# Editing a nanobody against a Sphingomonas DUF4174 domain-containing protein

The target, a DUF4174 domain-containing protein from Sphingomonas: MRGTFTPLRRWLRVIGPLLPLTLAAAVQAQPDSAERRDLDPRLIVIFAPSRSDPNLLRQRALLRQSQRGMAERDVHVIEVVGDTVAGAHDYAAALRQRYAVPRGRFGVVLVGRDGGVKFRSAEAVVPIRIERIIDAMPMRLREMSGR

The starting nanobody, numbered sequentially along its chain: QVQLVESGGGLVQAGDSLRLSCAASGRTSSLHIMAWFRQAPGKEREFVAAITLRGGSTYYADSVRGRFTISKDNAKNTVNLRMNSLKSEDTAIYYCAAAALLFASEIGEPDFYLYWGQGTQVTVSS

The two are predicted to dock like this:
């Protein structure tokens, strides 16, 4: 059936048929990973240039008030202050490289159970914002539904 | 909910050793740190020692450093405090505590900890 038909629409295909393919390539639903209960924790990684950094002090105070909400969401905290690391065995330089927070700057990074960065901020973040981000994640939604 | 139960308290002589244990049960997977505090009559509750449940990093109050050792047994979900060279000043109710978050600057603050045991009495006689 070798194209014995030459419709006018073939010219339109030459002009624009790739646009539909590019749009269709944008959507592929990925299944969530809800089949496990014994999972890696969610992480808040806090970076600061020094112990006296105002954003570090504010972030600690904010999170201290919200421990229950963080615990319910299986959130663990890692602090990288100068060259000192608390909450992990990694070197500070490795964590700064991994999460792209240079020495001398404050940063907060939220890491999902899959190891992906879900949120970052150059300033201290109110815990309710972190909780809302976590609660919108597919894996968190399954945890809250008991599946 | 996490429940903490201390054991191993008692009456001992100055210079003796004693071992306290804290067993954790319930949703223990959310815990990051466990600690011992103590409270003598008429005094504020004070930090003694803490251990992180991942990695096993340890922290000690200056008053007990070198005499007390904190350790964990992950198989039993327990944290132990070995107390050597006990002094009359060590007489107190010893409390086990646990928290879900770790801040190095907050380890010694009782208000940081979410869960508490009922306490076990340690009495050191002269």
């Amino acid at each position: 059936m070798r194209g014995t038909f030459t419709p006018l629409r073939r010219w339109l295909r030459v002009i624009g048929p790739l646009l539909p393919l590019t749009l269709a390539a944008a959507v592929q639903a990925q299944p969530d990973s809800a089949e496990r209960r014994d999972l890696d924790p969610r992480l808040i990684v806090i970076f600061a240039p020094s112990r006296s950094d105002p954003n570090l002090l504010r972030q600690r105070a904010l999170l201290r008030q919200s421990q229950r909400g963080m615990a319910e969401r299986d959130v663990h905290v890692i602090e990288v202050v100068g060259d000192t690391v608390a909450g992990a065995h990694d070197y500070a330089a490795a964590l700064r490289q991994r999460y792209a927070v240079p020495r001398g700057r404050f940063g907060v990074v939220l890491v999902g159970r899959d190891g992906g960065v879900k949120f970052r901020s150059a300033e201290a973040v109110v815990p309710i914002r972190i909780e809302r981000i976590i609660d919108a994640m597919p894996m968190r939604l399954r945890e809250m539904s008991g599946r | 909910q996490v429940q903490l139960v201390e054991s191993g308290g008692g009456l001992v002589q100055a210079g003796d050793s004693l071992r306290l244990s804290c067993a954790a049960s319930g949703r223990t997977s959310s815990l990051h740190i466990m600690a011992w505090f103590r409270q003598a009559p008429g005094k504020e509750r004070e930090f003694v020692a803490a251990i992180t449940l991942r990695g096993g990093s340890t922290y000690y109050a200056d008053s007990v450093r070198g005499r007390f050792t904190i350790s964990k047994d992950n198989a039993k979900n327990t944290v132990n405090l070995r107390m050597n060279s006990l002094k009359s000043e060590d007489t107190a109710i010893y409390y086990c505590a646990a928290a879900a978050l770790l801040f190095a600057s907050e380890i010694g603050e009782p208000d940081f900890y979410l869960y508490w045991g009922q306490g076990t009495q340690v009495t050191v006689s002269s």

Every structure and binding change described here is a computational prediction, not an experimental observation.

## Step 1: Binder His32 and Glu109

With tyrosine in place of His32 in CDR1 and aspartate in place of Glu109 in CDR3, how does the variant stack up against the starting design? Behind it, in predicted binding. One edit enlarges a ring and the other shortens an acidic side chain. Neither design has a reliable placement on the target, so contacts cannot explain the loss, and neither edit can be blamed alone. The starting design is the current lead.

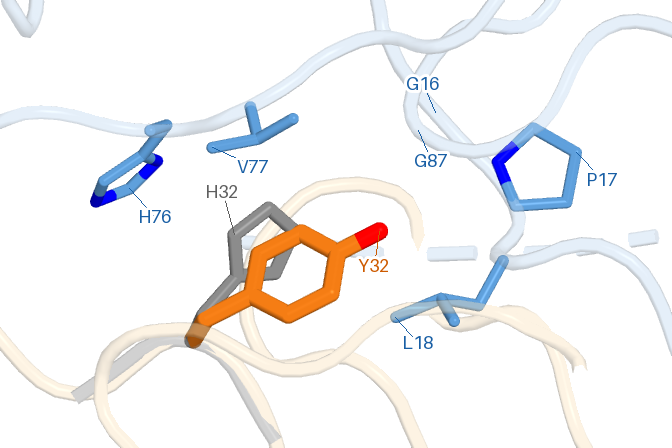
Tyrosine in place of His32 near target Pro17, Leu18 and His76, with the old binder laid onto the new pose, the old side chain gray, the new one orange and target residues blue. These views use one predicted model apiece and draw its polar contacts as dashes; the text goes by what most predictions agree on, which may be fewer bonds.

## Step 2: Binder Phe103

Is tyrosine in place of Phe103, in CDR3, harmful or helpful? Harmful, the prediction says. The edit only adds a hydroxyl to the ring, which can be costly if it is buried without a hydrogen-bond partner. That remains a guess, because both poses are uncertain. Phe103 stays.

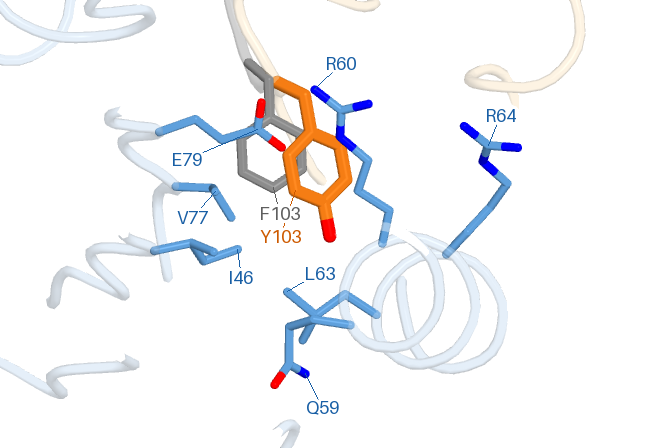
Tyrosine in place of Phe103 beside target Arg60, Leu63 and Val77, with the old binder laid onto the new pose.

## Step 3: Binder Ala100 and Leu101

Does a CDR3 with valine in place of Ala100 and threonine in place of Leu101 bind less or more avidly than the current lead? Less avidly, according to the model. Valine adds bulk, while threonine trades a hydrophobic side chain for a shorter, polar one. No dependable pose shows which matters, and both edits are dropped.

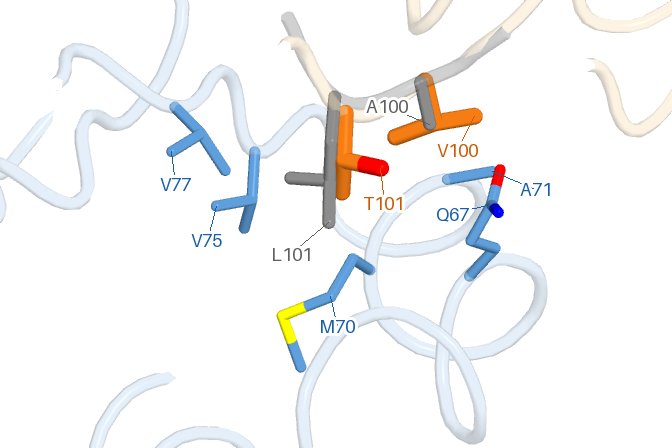
Valine in place of Ala100 and threonine in place of Leu101 near target Gln67, Met70 and Val77, with the old binder laid onto the new pose.

## Step 4: Binder Phe112

What impact does valine in place of Phe112, in CDR3, have on binding strength? Predicted strength is essentially unaffected. Losing the ring has no evident cost, but with neither design settled on the target, this says little about its value in a formed interface. Phe112 is retained.

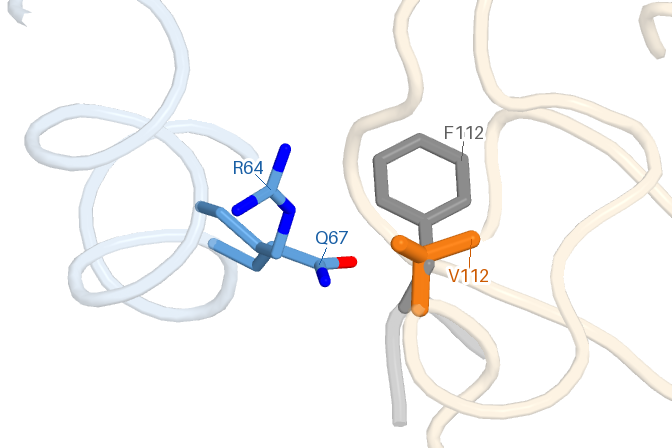
Valine in place of Phe112, with target Arg64 and Gln67.

## Step 5: Binder Arg54 and Tyr113

How does a variant with tyrosine in place of Arg54 in CDR2 and phenylalanine in place of Tyr113 in CDR3 compare with the current lead? Its computed binding is roughly level. The pair removes a positive charge and a hydroxyl, and the pose stays unresolved. Each edit could be neutral, or the two could cancel. Neither is kept.

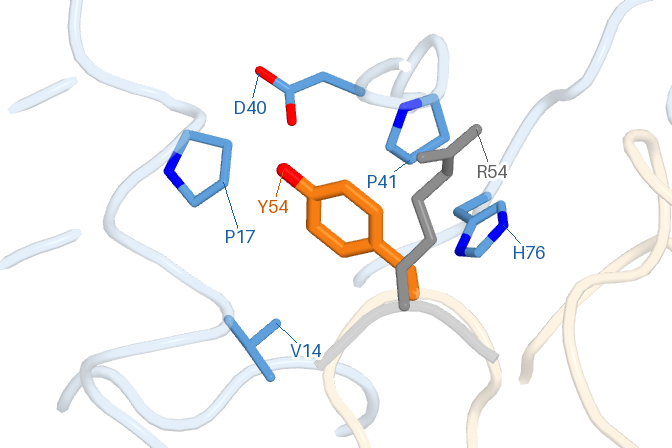
Tyrosine in place of Arg54 near target Pro17, Asp40 and His76, with the old binder laid onto the new pose.

## Step 6: Binder Leu101

Does methionine in place of Leu101 help or harm? Neither, apparently, in the prediction. This variant does have a credible pose, with the binder's Met101 resting against the target's Leu63, Gln67, Met70 and Val77. A flexible hydrophobic chain plausibly suits that largely nonpolar patch, but it brings no clear gain over leucine, and the current lead stands.

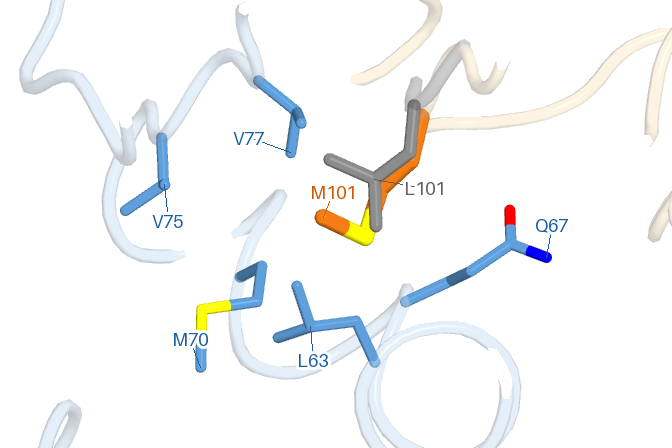
Methionine in place of Leu101 among target Leu63, Gln67, Met70 and Val77.

## Step 7: Binder Gly55

With histidine in place of Gly55, in CDR2, does the nanobody bind less or more avidly? About equally avidly, by the model's estimate. The edit adds a ring and restricts a flexible stretch of backbone, yet the binder's position remains as uncertain as before. Glycine stays.

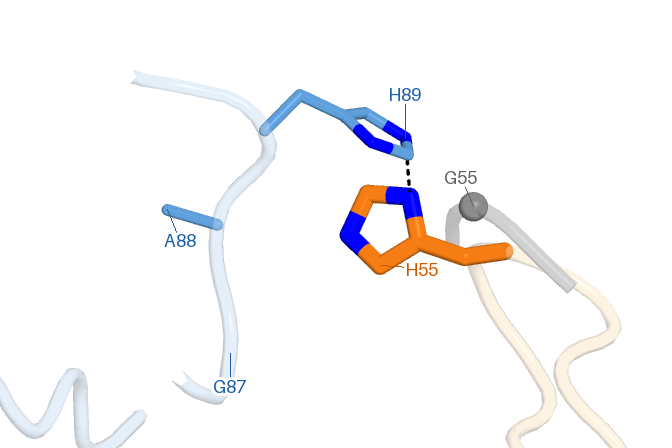
Histidine in place of Gly55, with target Gly87, Ala88 and His89.

## Step 8: Binder Leu114

What does aspartate in place of Leu114, late in CDR3, do to binding strength? The computed strength hardly changes. Swapping a hydrophobic group for a negative charge is chemically drastic, but there are no trustworthy contacts on either side to interpret. The edit is set aside.

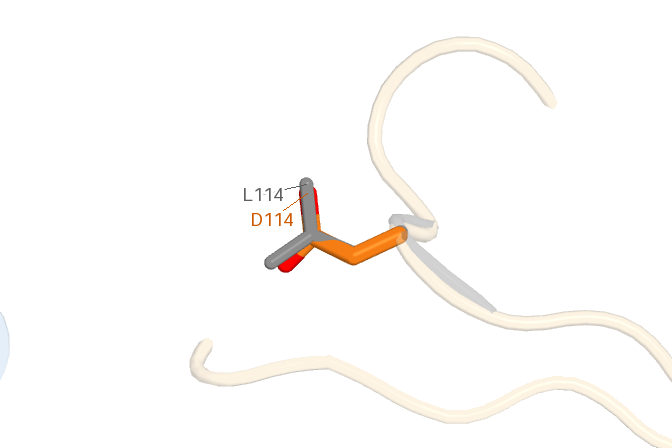
Aspartate in place of Leu114, with the old binder laid onto the new pose and no target residue close enough to draw.

## Step 9: Binder Leu101

Where does phenylalanine in place of Leu101 put the design relative to the current lead? Behind it, in modelled binding. Unlike methionine, phenylalanine yields no convincing pose. Both are hydrophobic, so the bulk and stiffness of the ring may be the difficulty. Leucine remains.

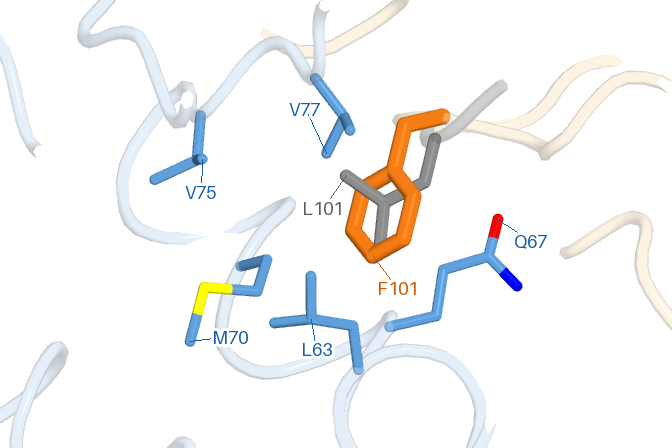
Phenylalanine in place of Leu101 near target Leu63, Gln67, Met70 and Val77.

## Step 10: Binder Ala99

Is valine in place of Ala99, at the start of CDR3, harmful or helpful? Harmful, as predicted here. A branched side chain might crowd the base of the loop, though neither design is placed well enough to confirm it. Ala99 is kept.

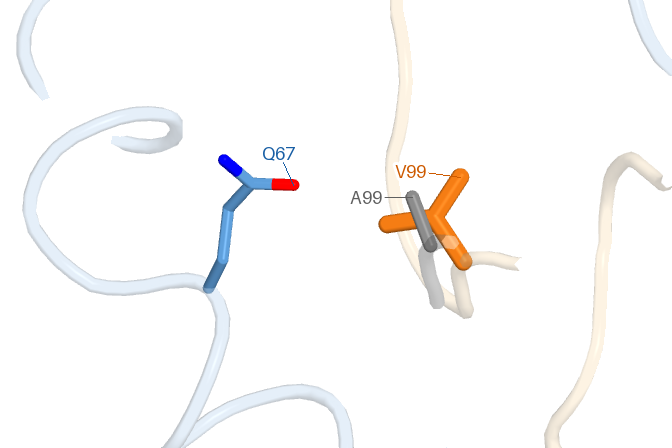
Valine in place of Ala99, with target Gln67.

## Step 11: Binder Glu106

Does tryptophan in place of Glu106, in CDR3, make the binder less or more avid? It is expected to be about equally avid. A large ring replaces an acid without settling the binder on the target, so the tie reveals little about which chemistry belongs here. The current lead keeps glutamate.

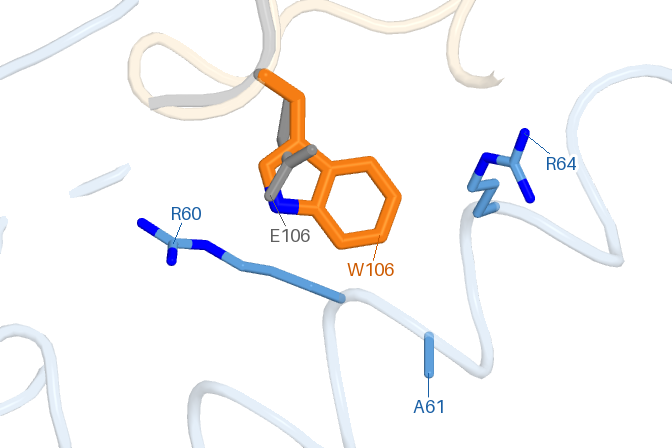
Tryptophan in place of Glu106 beside target Arg60, Ala61 and Arg64, with the old binder laid onto the new pose.

## Step 12: Binder Ser30 and Ala104

What is the impact of alanine in place of Ser30 in CDR1, together with valine in place of Ala104 in CDR3? Predicted binding strength increases greatly, and the design now has a well-defined pose. The binder's Ala30 makes no lasting contact with the target, and its Val104 only grazes target Gly87.

Such light contact does not explain so large a gain. The edits may favor a loop shape that fits the target, but neither is tested alone, so the credit goes to the pair. This variant becomes the current lead.

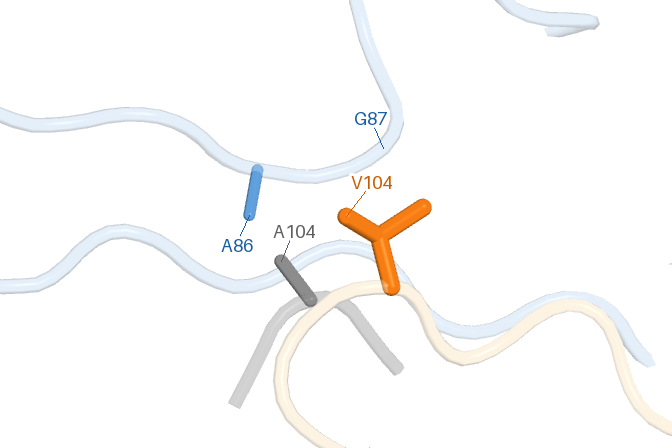
Valine in place of Ala104 beside target Ala86 and Gly87, with the old binder laid onto the new pose.

## Step 13: Binder Leu101

How does tryptophan in place of Leu101 stack up against the current lead? Far behind it, in predicted binding. The binder's Leu101 nestles against target Gln67, Met70 and Val77, whereas tryptophan leaves the complex without a reliable pose. Since phenylalanine also loses ground and methionine holds level, this site probably accepts a flexible hydrophobic chain but lacks room for a ring. The edit is discarded.

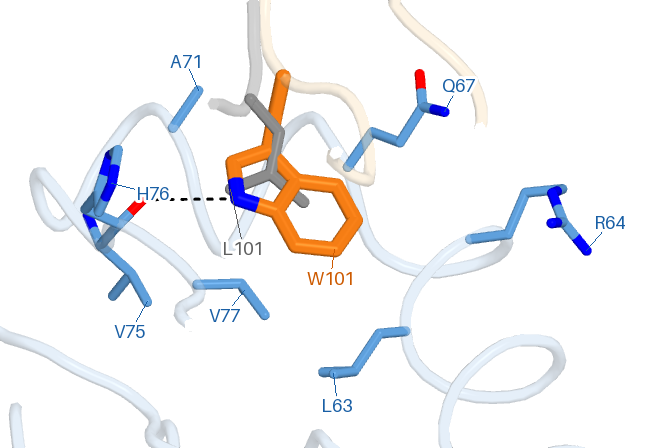
Tryptophan in place of Leu101 near target Leu63, Gln67, Val75 and Val77.

## Step 14: Binder Leu102

Is arginine in place of Leu102, in CDR3, a help or a harm? A help, the model predicts. Leucine lies against target His76 and forms a backbone-to-backbone hydrogen bond with target Val77, both in a strand. Arginine keeps these contacts and adds a hydrogen bond to the backbone of target Gly87. Its long stem can presumably pack as leucine does while its tip reaches polar partners. Arg102 joins the current lead.

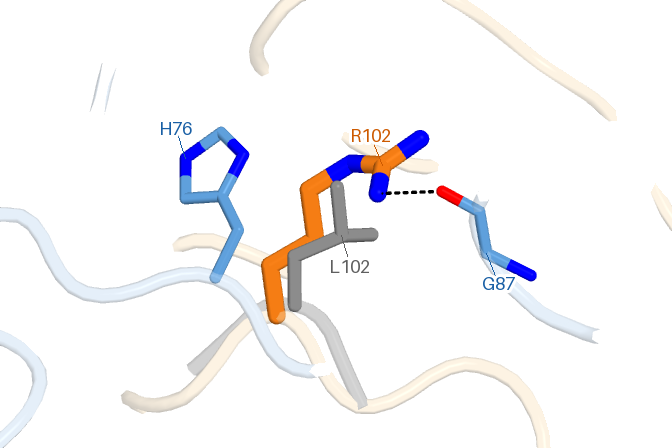
Arginine in place of Leu102, with target His76 and Gly87.

## Step 15: Binder Glu109

With aspartate in place of Glu109 as the only edit, does the binder hold the target less or more avidly? Much less avidly, by the computation. Glutamate has no steady target contact, while aspartate forms a salt bridge with target Arg64, but the pose shifts.

The binder's Leu101 loses its packing with target Val77 and gains Leu63. Binder Glu106 stops packing against target Arg60, and both it and binder Phe103 now lie against target Arg64. The new salt bridge seems to come at the price of a poorer overall fit, and Glu109 stays.

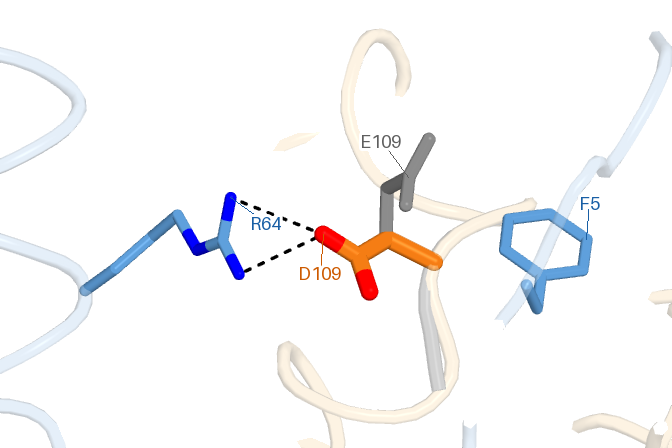
Aspartate in place of Glu109 with target Phe5 and Arg64, the old binder laid onto the new pose.

## Step 16: Binder Ser105

How does alanine in place of Ser105, in CDR3, affect binding strength? The modelled strength increases. Serine both touches and hydrogen-bonds to target Glu79, and alanine keeps only the packing. Elsewhere, binder Arg102 loses its bond to target Gly87, binder Phe103 its contact with target Glu79, and binder Phe112 its packing against target Arg64.

These losses do not account for an improvement. Perhaps the serine's bond barely repays the cost of removing water from the two partners, or alanine better suits the loop's shape. Ala105 enters the current lead.

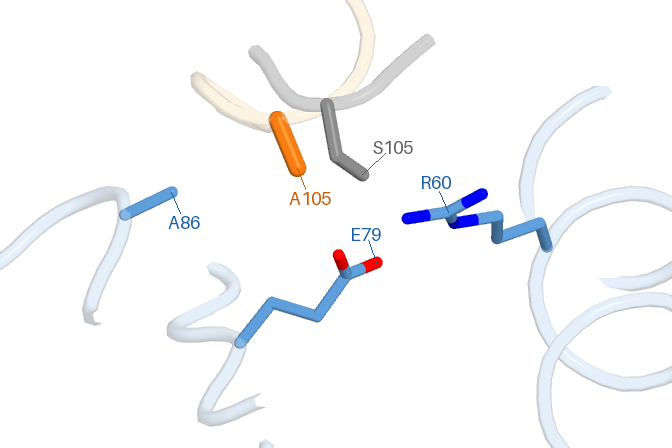
Alanine in place of Ser105, with target Arg60, Glu79 and Ala86.

## Step 17: Binder Asp111

How does glutamine in place of Asp111, in CDR3, measure up to the current lead? Its predicted binding falls far behind. Either side chain only brushes target Arg64, but the pose moves: binder Val104 loses its packing with target Ala86, and binder Tyr115 its hydrogen bond to target Arg68. The short acid may support the loop's shape or complement the nearby arginines. Asp111 is retained.

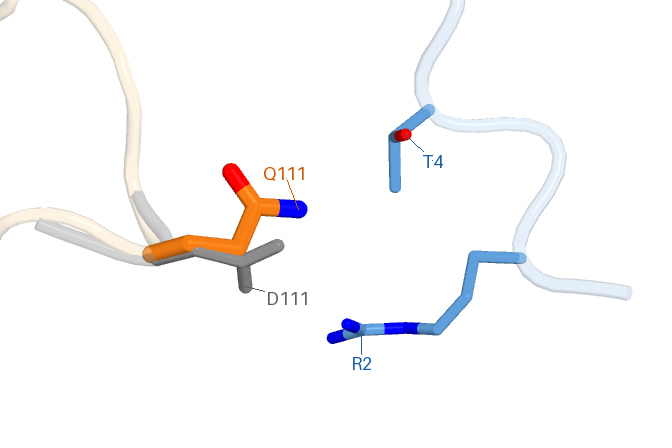
Glutamine in place of Asp111 with target Arg2 and Thr4, the old binder laid onto the new pose.

## Step 18: Binder Phe103 and Phe112

Is valine in place of Phe103, combined with methionine in place of Phe112, harmful or helpful? Very harmful, in the prediction. In the current lead, Phe103 sits against target Arg60, Leu63 and Val77, while Phe112 lies against target Gln67 and hydrogen-bonds to it through the binder's backbone. With both rings gone, no dependable pose remains. Lost packing is a likely cause, though the damage cannot be divided between the edits. Both are rejected.

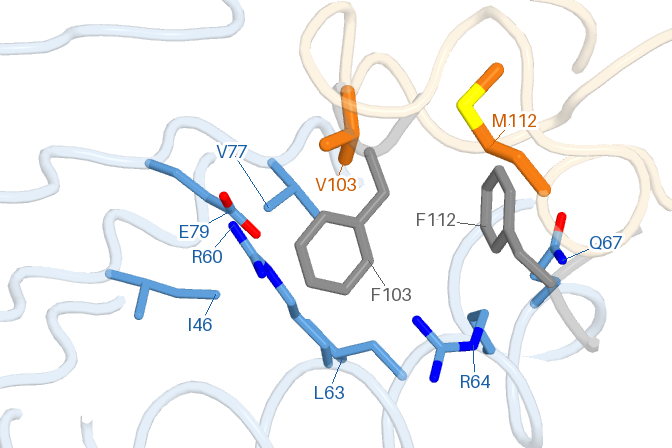
Valine in place of Phe103 and methionine in place of Phe112 near target Arg60, Leu63, Gln67 and Val77.

## What the predictions favor against this target

The best design comes from step 16 and carries Ala30, Arg102, Val104 and Ala105. It has a well-defined modelled interface and is predicted to bind far better than the start.

Its sequence: QVQLVESGGGLVQAGDSLRLSCAASGRTSALHIMAWFRQAPGKEREFVAAITLRGGSTYYADSVRGRFTISKDNAKNTVNLRMNSLKSEDTAIYYCAAAALRFVAEIGEPDFYLYWGQGTQVTVSS

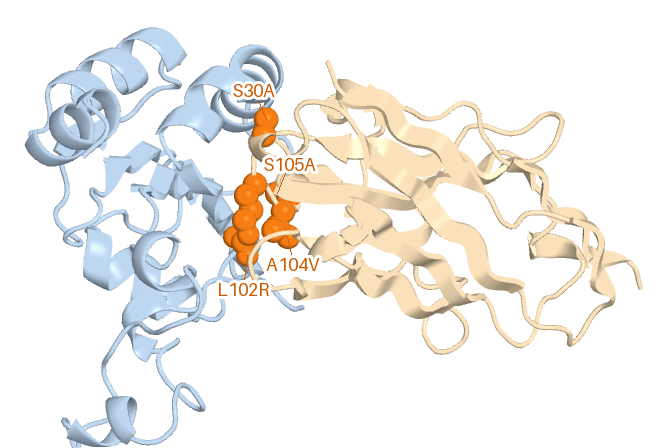
The whole final complex, with the target pale blue, the binder pale orange and the side chains that differ from the start as orange spheres.

The predictions favor a CDR3 that spans the target's helical surface from Arg60 to Met70 and the strand holding His76 and Val77. At its center, binder Leu101 meets target Gln67, Met70 and Val77, and binder Phe103 meets target Arg60, Leu63 and Val77. Position 101 suits a flexible, nonaromatic hydrophobic chain, and position 103 does best with phenylalanine among the residues tried. Target Gln67 takes hydrogen bonds from the backbone of binder Ala100, Leu101 and Phe112, and binder Leu114 packs against it too.

Along the strand, position 102 favors a long side chain with a polar tip. In the final model, binder Arg102 packs against and hydrogen-bonds to target His76, while pairing backbones with target Val77. Small nonpolar residues follow: binder Val104, introduced with Ala30, touches target Ala86 and Gly87, and binder Ala105 touches target Glu79.

Polar partners complete the interface. Binder Glu106 forms salt bridges with target Arg60 and Arg64, binder Arg54 forms one with target Asp74, and binder Tyr115 hydrogen-bonds to target Arg68. The early ties at binder positions 54, 106, 112 and 114 arise without a settled pose, so they do not show that these residues are dispensable.

The predictions argue against aromatic rings at binder position 101, tyrosine at 103, valine at 99 and replacing Phe103 and Phe112 together. They also favor keeping binder Glu109 and Asp111, which hardly touch the target but whose tested replacements shift the pose. Against this target, preserving the fit of the whole loop appears to matter more than adding a single salt bridge or hydrogen bond.